Mutating a nanobody against a stress-response A/B barrel protein

The surface covered by the binder was a largely helical patch, with an adjoining loop and strand, on a stress-response A/B barrel domain-containing protein from Asteroideae. The binder was a nanobody (VHH) of 119 residues. All structures and binding effects described here were inferred by computation, not observed.

Target sequence: MGEVKHILVAKFKDGTSQQQIDDLIKGYANLVNQIEPMKSFQWGKDVSIENMHQGFTHVFESTFETIEGIATYVSHPVHVEFATLFLGHLDKVLIVDYKPTSVDP

Starting binder sequence: QVQLVESGGGLVQAGGSLRLSCAASGIIDNIYNIGWYRQAPGKERELVAGILIGLDKPYYADSVKGRFTISRDNAKNTVYLQMNSLKPEDTAVYYCAAIRLAGTVLLYWGQGTQVTVSS

Co-folded model of the target and the binder:
Amino acid sequence: MGEVKHILVAKFKDGTSQQQIDDLIKGYANLVNQIEPMKSFQWGKDVSIENMHQGFTHVFESTFETIEGIATYVSHPVHVEFATLFLGHLDKVLIVDYKPTSVDP
Amino acid sequence: QVQLVESGGGLVQAGGSLRLSCAASGIIDNIYNIGWYRQAPGKERELVAGILIGLDKPYYADSVKGRFTISRDNAKNTVYLQMNSLKPEDTAVYYCAAIRLAGTVLLYWGQGTQVTVSS
Repeated sequence: MGEVKHILVAKFKDGTSQQQIDDLIKGYANLVNQIEPMKSFQWGKDVSIENMHQGFTHVFESTFETIEGIATYVSHPVHVEFATLFLGHLDKVLIVDYKPTSVDP
Repeated sequence: QVQLVESGGGLVQAGGSLRLSCAASGIIDNIYNIGWYRQAPGKERELVAGILIGLDKPYYADSVKGRFTISRDNAKNTVYLQMNSLKPEDTAVYYCAAIRLAGTVLLYWGQGTQVTVSS
């Protein structure tokens, strides 16, 4: 019934190796197994052609059922430990949480 | 810039207590968290405990839960780590760290304070 998307858009610091990025992504994905309110995880690299990405390179999407689930996730010790590590490798980050809304054409 | 200054380390017998302080100064708006980390010789730095500033919510690593307590004095911009029931395994240099989100991600570390727990 309810769905909330947690969107994290990022640029990694210069000098972060591809192996470090791969390990961070695996750790991020594994939060699904450790934090009950986090229901799914997907990610991708920017493929835009309009050059409007503003330097961001990676997008991470997580799904929750409720805003309360996000609150539990944000303060969960496993998340805090991972987020501190993950954010430390980022040059910049943008986070948006939204409830998908359908509009009939 | 953010400046972080730790104090309160020292030598204590197993079972004893210490209280660490992390005083923050400078440009302290948009702080995501203030946290404590520790590093024993030959080991990687690990999370101990901290507080999410926006939510005013403490968090703890499993290894210290129930023994360590985080508190704040907002008037002094200081975060405290009360360490009770100390074990020799808690011996490490303890570092305070903060993440500031001000258009970019900025990570700040204190100098560290030594905690030594003798058996």

Residues are numbered sequentially along each chain, not by an antibody scheme. Each step mutated the running best and was compared with it.

The first step, L106S/L107D, replaced two CDR3 leucines that had no lasting contact with the target. In silico, the pair raised affinity, and both mutations were carried forward. S106 stayed free of the target, while D107 grazed target G88. Polar side chains may have suited these peripheral positions better, but neither mutation could be credited alone.

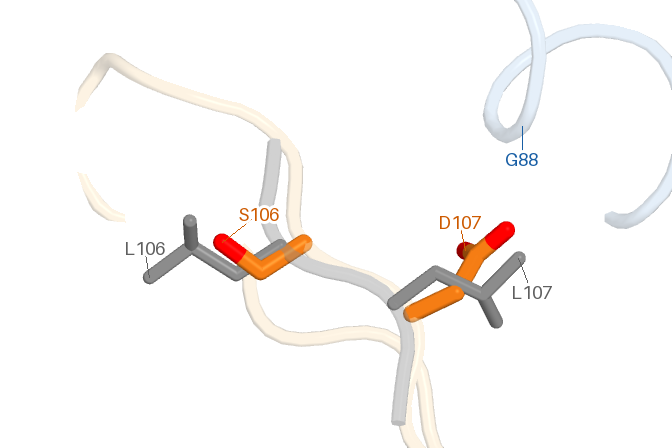
L106S/L107D near target G88, with old side chains in gray, new ones in orange and the target's residues in blue. These views use one predicted model apiece and draw its polar contacts as dashes; the discussion ignores those that don't recur across predictions.

G103F changed a CDR3 glycine whose backbone hydrogen-bonded to that of target V93. Its predicted effect on binding was to weaken it greatly, and it was dropped. The variant could not be placed reliably on the target. The loop probably needed glycine's small size or flexibility to lie against the strand.

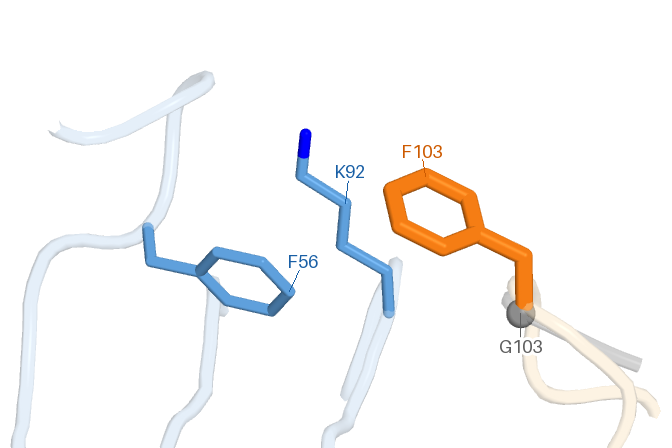
G103F with target F56 and K92.

Y59R put arginine in place of a CDR2 tyrosine that rested on target V80. The Y59R form was predicted to grip the target far less tightly and was set aside. No dependable binding mode emerged, perhaps because a charged side chain was a poor partner for a nonpolar spot on the helix.

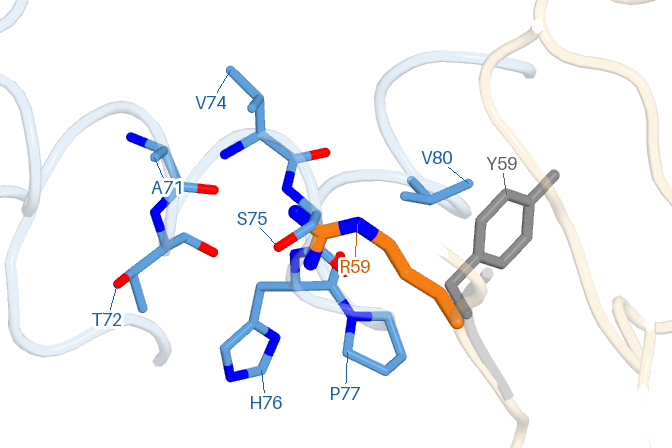
Y59R laid onto the earlier design's pose, with target residues including S75, P77 and V80.

Y59M exchanged the same tyrosine, on target V80, for methionine. The variant was about the same as the running best in modelled binding, so tyrosine stayed. M59 lay against target P77 and V80. Elsewhere, binder N33 gained a hydrogen bond to target T84, and binder Y37 and L47 reached target T84 and P77, respectively. A flexible hydrophobic side chain could apparently stand in for the ring.

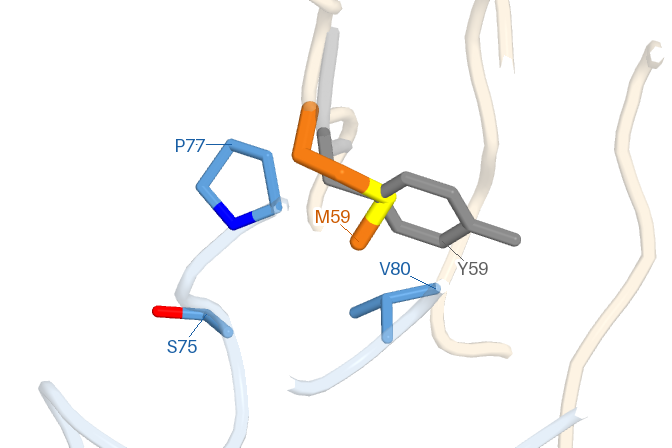
Y59M with target S75, P77 and V80.

L101F altered a CDR3 leucine that leaned on target L87. In silico, it lowered affinity sharply, and leucine was retained. There was no trustworthy pose to inspect. Since both side chains are hydrophobic, the ring's bulk and rigidity were the likelier problem.

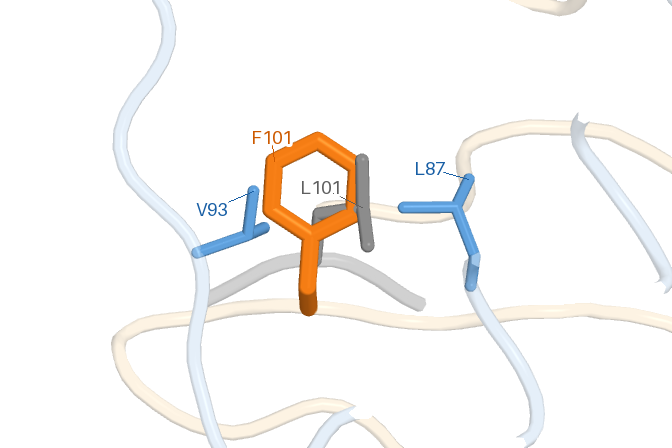
L101F beside target L87 and V93.

V105I enlarged a CDR3 valine that touched target L87, L90, K92 and V93 and shared a backbone hydrogen bond with target D91. What the mutation did to computed binding was weaken it, and it was not kept. I105 preserved all of those interactions and also pressed against D91, so the contacts did not explain the loss.

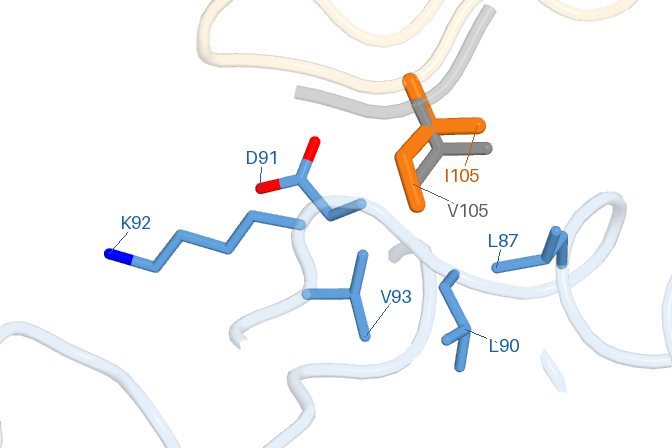
V105I among target L87, L90, D91, K92 and V93.

Y32H replaced a CDR1 tyrosine lying against target L87. The Y32H form was expected to hold the target much less tightly and was discarded. Its position on the target was uncertain. Histidine, smaller and more polar, may have covered the leucine poorly.

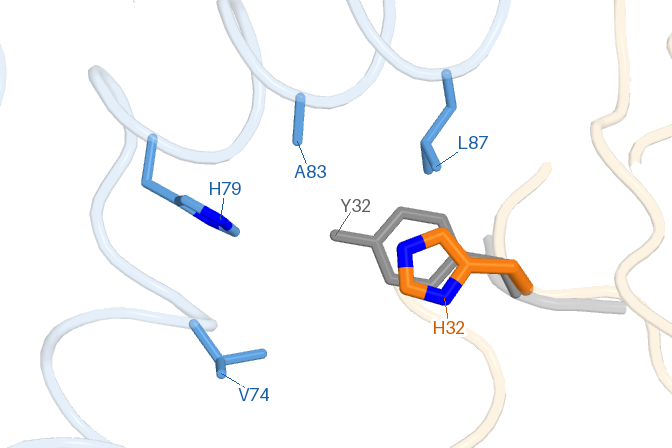
Y32H with target V74, H79, A83 and L87.

L52F changed a CDR2 leucine that sat against target S75. The variant was predicted to be a far weaker binder than the running best, and leucine stayed. No convincing complex was obtained, possibly because the space next to the helix could not take an aromatic ring.

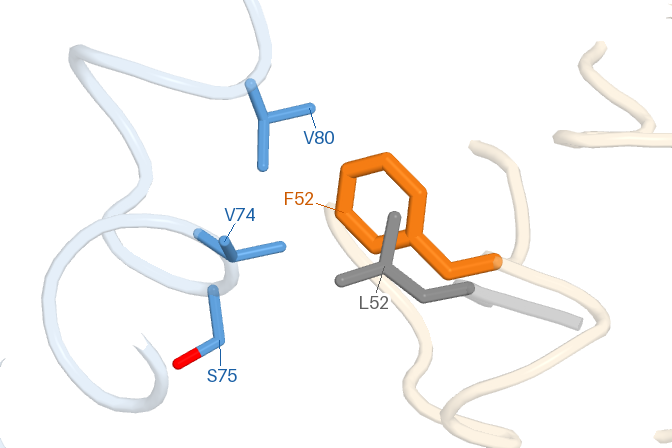
L52F beside target V74, S75 and V80.

I99V shortened a CDR3 isoleucine in contact with target T84 and L87. In silico, it lowered affinity and was dropped. V99 lost T84 and only brushed L87, which suggested that it gave up nonpolar contact and offered nothing in exchange.

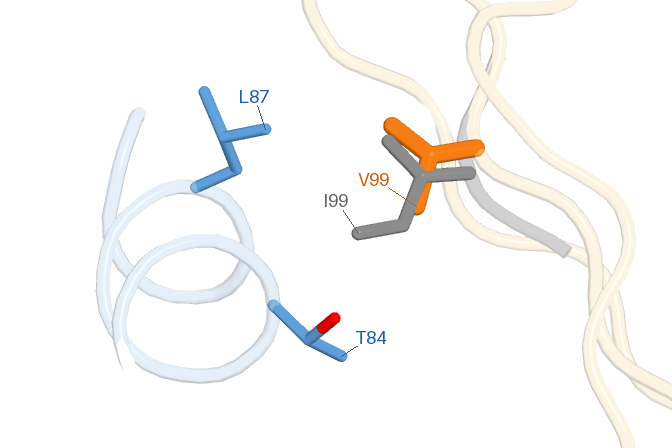
I99V with target T84 and L87.

N33G/L52F combined a mutation in CDR1, where N33 grazed target T84, with one in CDR2, where L52 met target S75. The pair's modelled effect was to weaken binding severely, and neither was kept. The variant had no reliable pose. L52F had done similar harm alone, so N33G evidently failed to rescue it, though its own effect remained unknown.

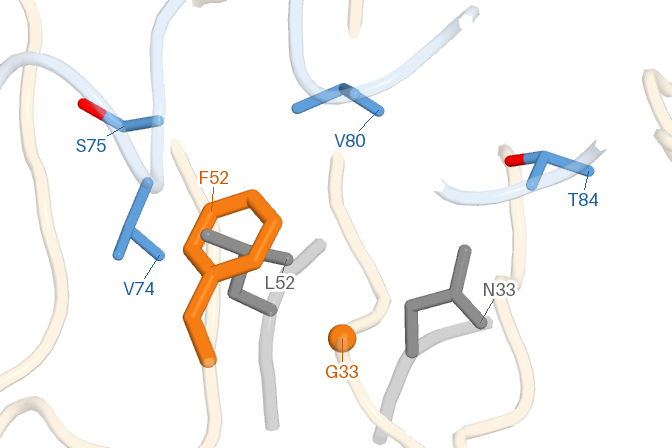
N33G/L52F with target V74, S75, V80 and T84.

V105F returned to the valine that contacted target L87, L90, K92 and V93 and bonded to the backbone of D91. The V105F form was predicted to grip the target about as tightly, and the running best stood. F105 lay on target L87 and G88, without the strand contacts. Binder L47 and L52 picked up target V80 and V74, respectively, while binder Y32 lost target L87. The gains and losses may have roughly cancelled.

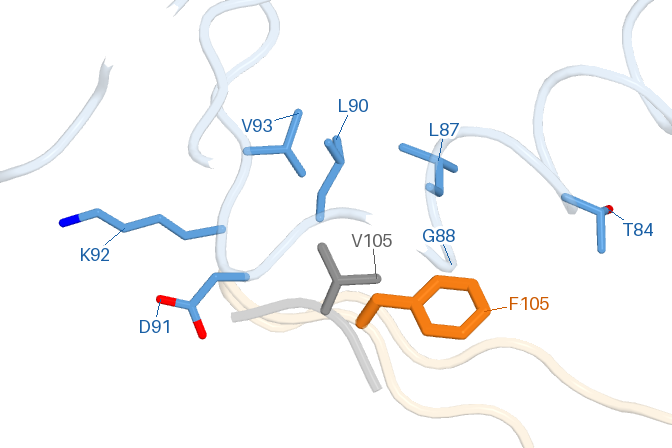
V105F with target T84, L87, G88 and the stretch from L90 to V93.

I99S placed a small polar residue where isoleucine touched target T84 and L87. The variant was a stronger predicted binder than the running best and replaced it. S99 still met T84, but the pose shifted. Binder Y32 gained target A83, and binder A102 took over target L90 and K92 from binder V105, which also lost its backbone bond to target D91. Since shortening to valine had hurt, the benefit probably came from the new seating that serine allowed, more than from trimming as such.

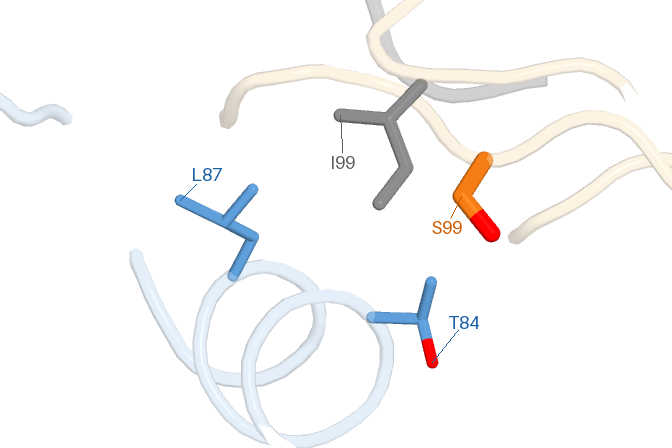
I99S with target T84 and L87.

L55I swapped a CDR2 leucine resting on target V74 for its isomer. In silico, it raised affinity, and it was carried forward. I55 made only glancing contact with V74, so the contacts did not account for the gain. Branching nearer the backbone may have favored a useful loop shape.

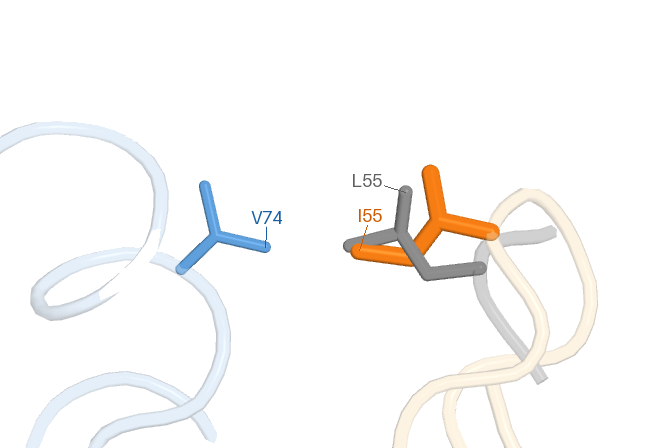
L55I next to target V74.

L52H/G103Q altered both ends of the interface. Binder L52 now touched target V74 and S75, and binder G103 shared a backbone hydrogen bond with target L90. What the pair did to predicted binding was weaken it greatly, and both were discarded. The binder could not be positioned with confidence. Either mutation might have been responsible, as both positions had already responded badly to phenylalanine.

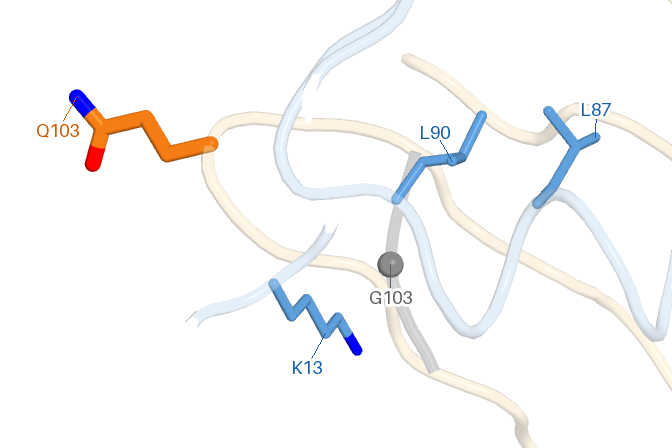
G103Q laid onto the earlier design's pose, with target K13, L87 and L90.

N33F replaced the CDR1 asparagine, which lightly brushed target V80 and T84. The N33F form was computed to grip the target far less tightly and was not adopted. No credible pose was found. The light contact had not necessarily meant spare room, and the ring may have crowded the helix.

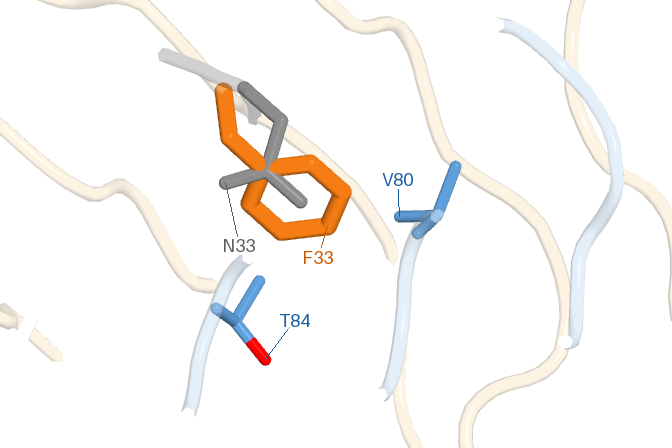
N33F overlaid on the earlier design's pose, with target V80 and T84.

S106D added a negative charge at a CDR3 position with no persistent target contact. The variant was a much weaker binder than the running best in the prediction, so serine stayed. D106 did not engage the target either, yet the pose moved. Binder L101 reached target V93, binder G103 formed a backbone bond with that same valine, and binder V105 met target L90. Meanwhile binder Y32 lost target A83 and T84, and binder L47 lost target E81. A second aspartate beside D107 may have reshaped the loop at the expense of the helical contacts.

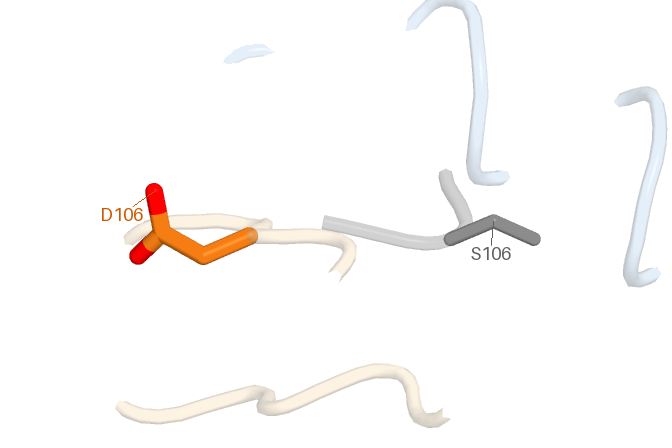
S106D with the old binder laid onto the new pose and no target residue near enough to draw.

Y59I/T104P changed the CDR2 tyrosine on target V80 and a CDR3 threonine that skimmed target K13 and G88. In silico, the pair lowered affinity steeply and was dropped. The binding mode was left unresolved. Isoleucine may have lacked the reach of tyrosine or methionine, or proline may have distorted the loop, but the step could not separate the two.

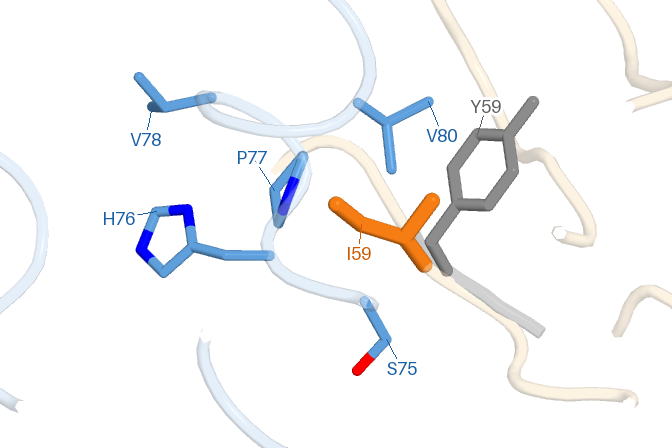
Y59I laid onto the earlier design's pose, with target S75 through V78 and V80.

V105G removed a CDR3 side chain that by then had no stable contact with the target. Its expected effect on binding was to strengthen it, and it was kept. G105 also stayed clear of the target, but binder R100 gained a hydrogen bond to the backbone of target G88. With valine no longer serving the interface as it had in the earlier pose, glycine's freedom may have let the loop settle.

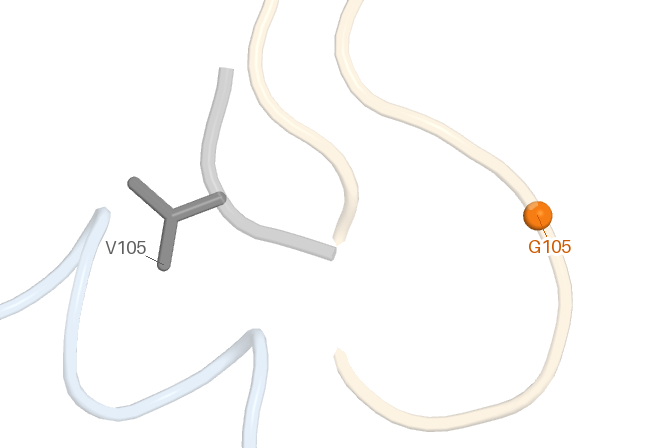
V105G with the old binder overlaid on the new pose and no target residue within drawing range.

A102S added a hydroxyl to a CDR3 alanine nestled against target L90, K92 and V93. The A102S form was predicted to hold the target far less tightly, and alanine stayed. S102 kept only a faint contact with V93, binder L52 lost target V80, and binder R100 lost its bond to target G88. The niche probably suited a methyl group and gave a hydroxyl no partner to make up for lost water.

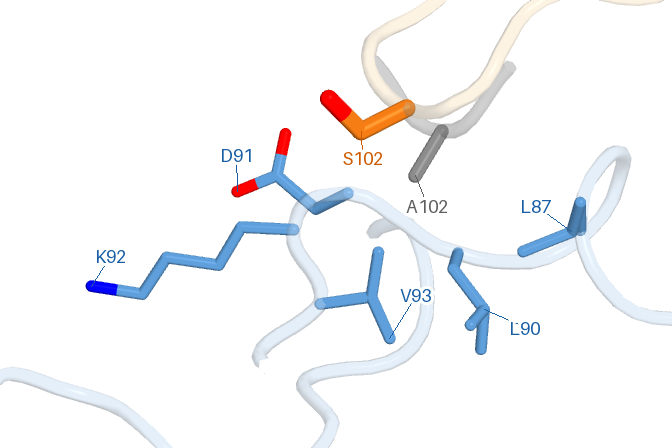
A102S with target L87, L90, D91, K92 and V93.

The best design overall carried L55I/I99S/V105G/L106S/L107D. It was predicted to bind far better than the starting nanobody, and its interface was modelled with confidence.

Final binder sequence: QVQLVESGGGLVQAGGSLRLSCAASGIIDNIYNIGWYRQAPGKERELVAGILIGIDKPYYADSVKGRFTISRDNAKNTVYLQMNSLKPEDTAVYYCAASRLAGTGSDYWGQGTQVTVSS

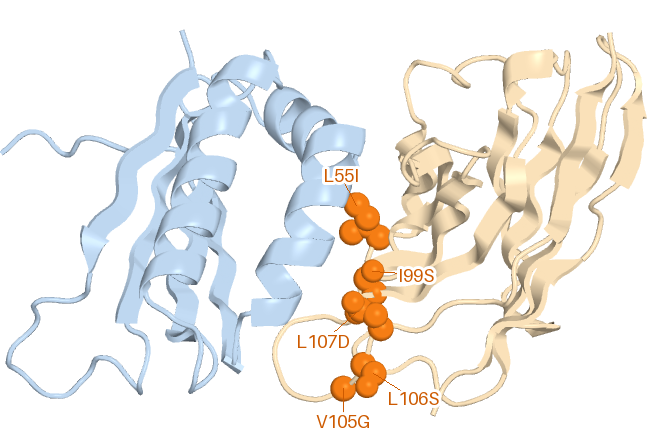
The whole final complex, with the target in pale blue, the binder in pale orange and side chains that differ from the start as orange spheres.

On the target's helical face, the predictions favored hydrophobic cover of a particular size. Binder Y32 spanned target A83, T84 and L87, and histidine was no substitute. Binder L52 fitted against target V74, S75 and V80, where phenylalanine fared badly. Binder position 59 needed a sizeable uncharged side chain over target V80, with tyrosine or methionine serving and arginine failing. Binder K57 and framework L47 added contacts with target S75 and E81, respectively, but were never varied. Serine was preferred at binder position 99, against target T84, and isoleucine at position 55.

At the target's loop and strand, the predictions favored small CDR3 residues and backbone hydrogen bonds. Binder A102 tucked against target L90, K92 and V93, while the backbone of binder G103 bonded to target K13 and to the backbones of L90 and D91. Binder R100 bonded to target G88 despite lying near the like charge of target K13. In this pose, glycine at binder position 105 followed by S106 and D107 did best. The changes to avoid for predicted affinity were added aromatic bulk at binder positions 33, 52, 101 and 103, a hydroxyl at 102, and a negative charge at 106.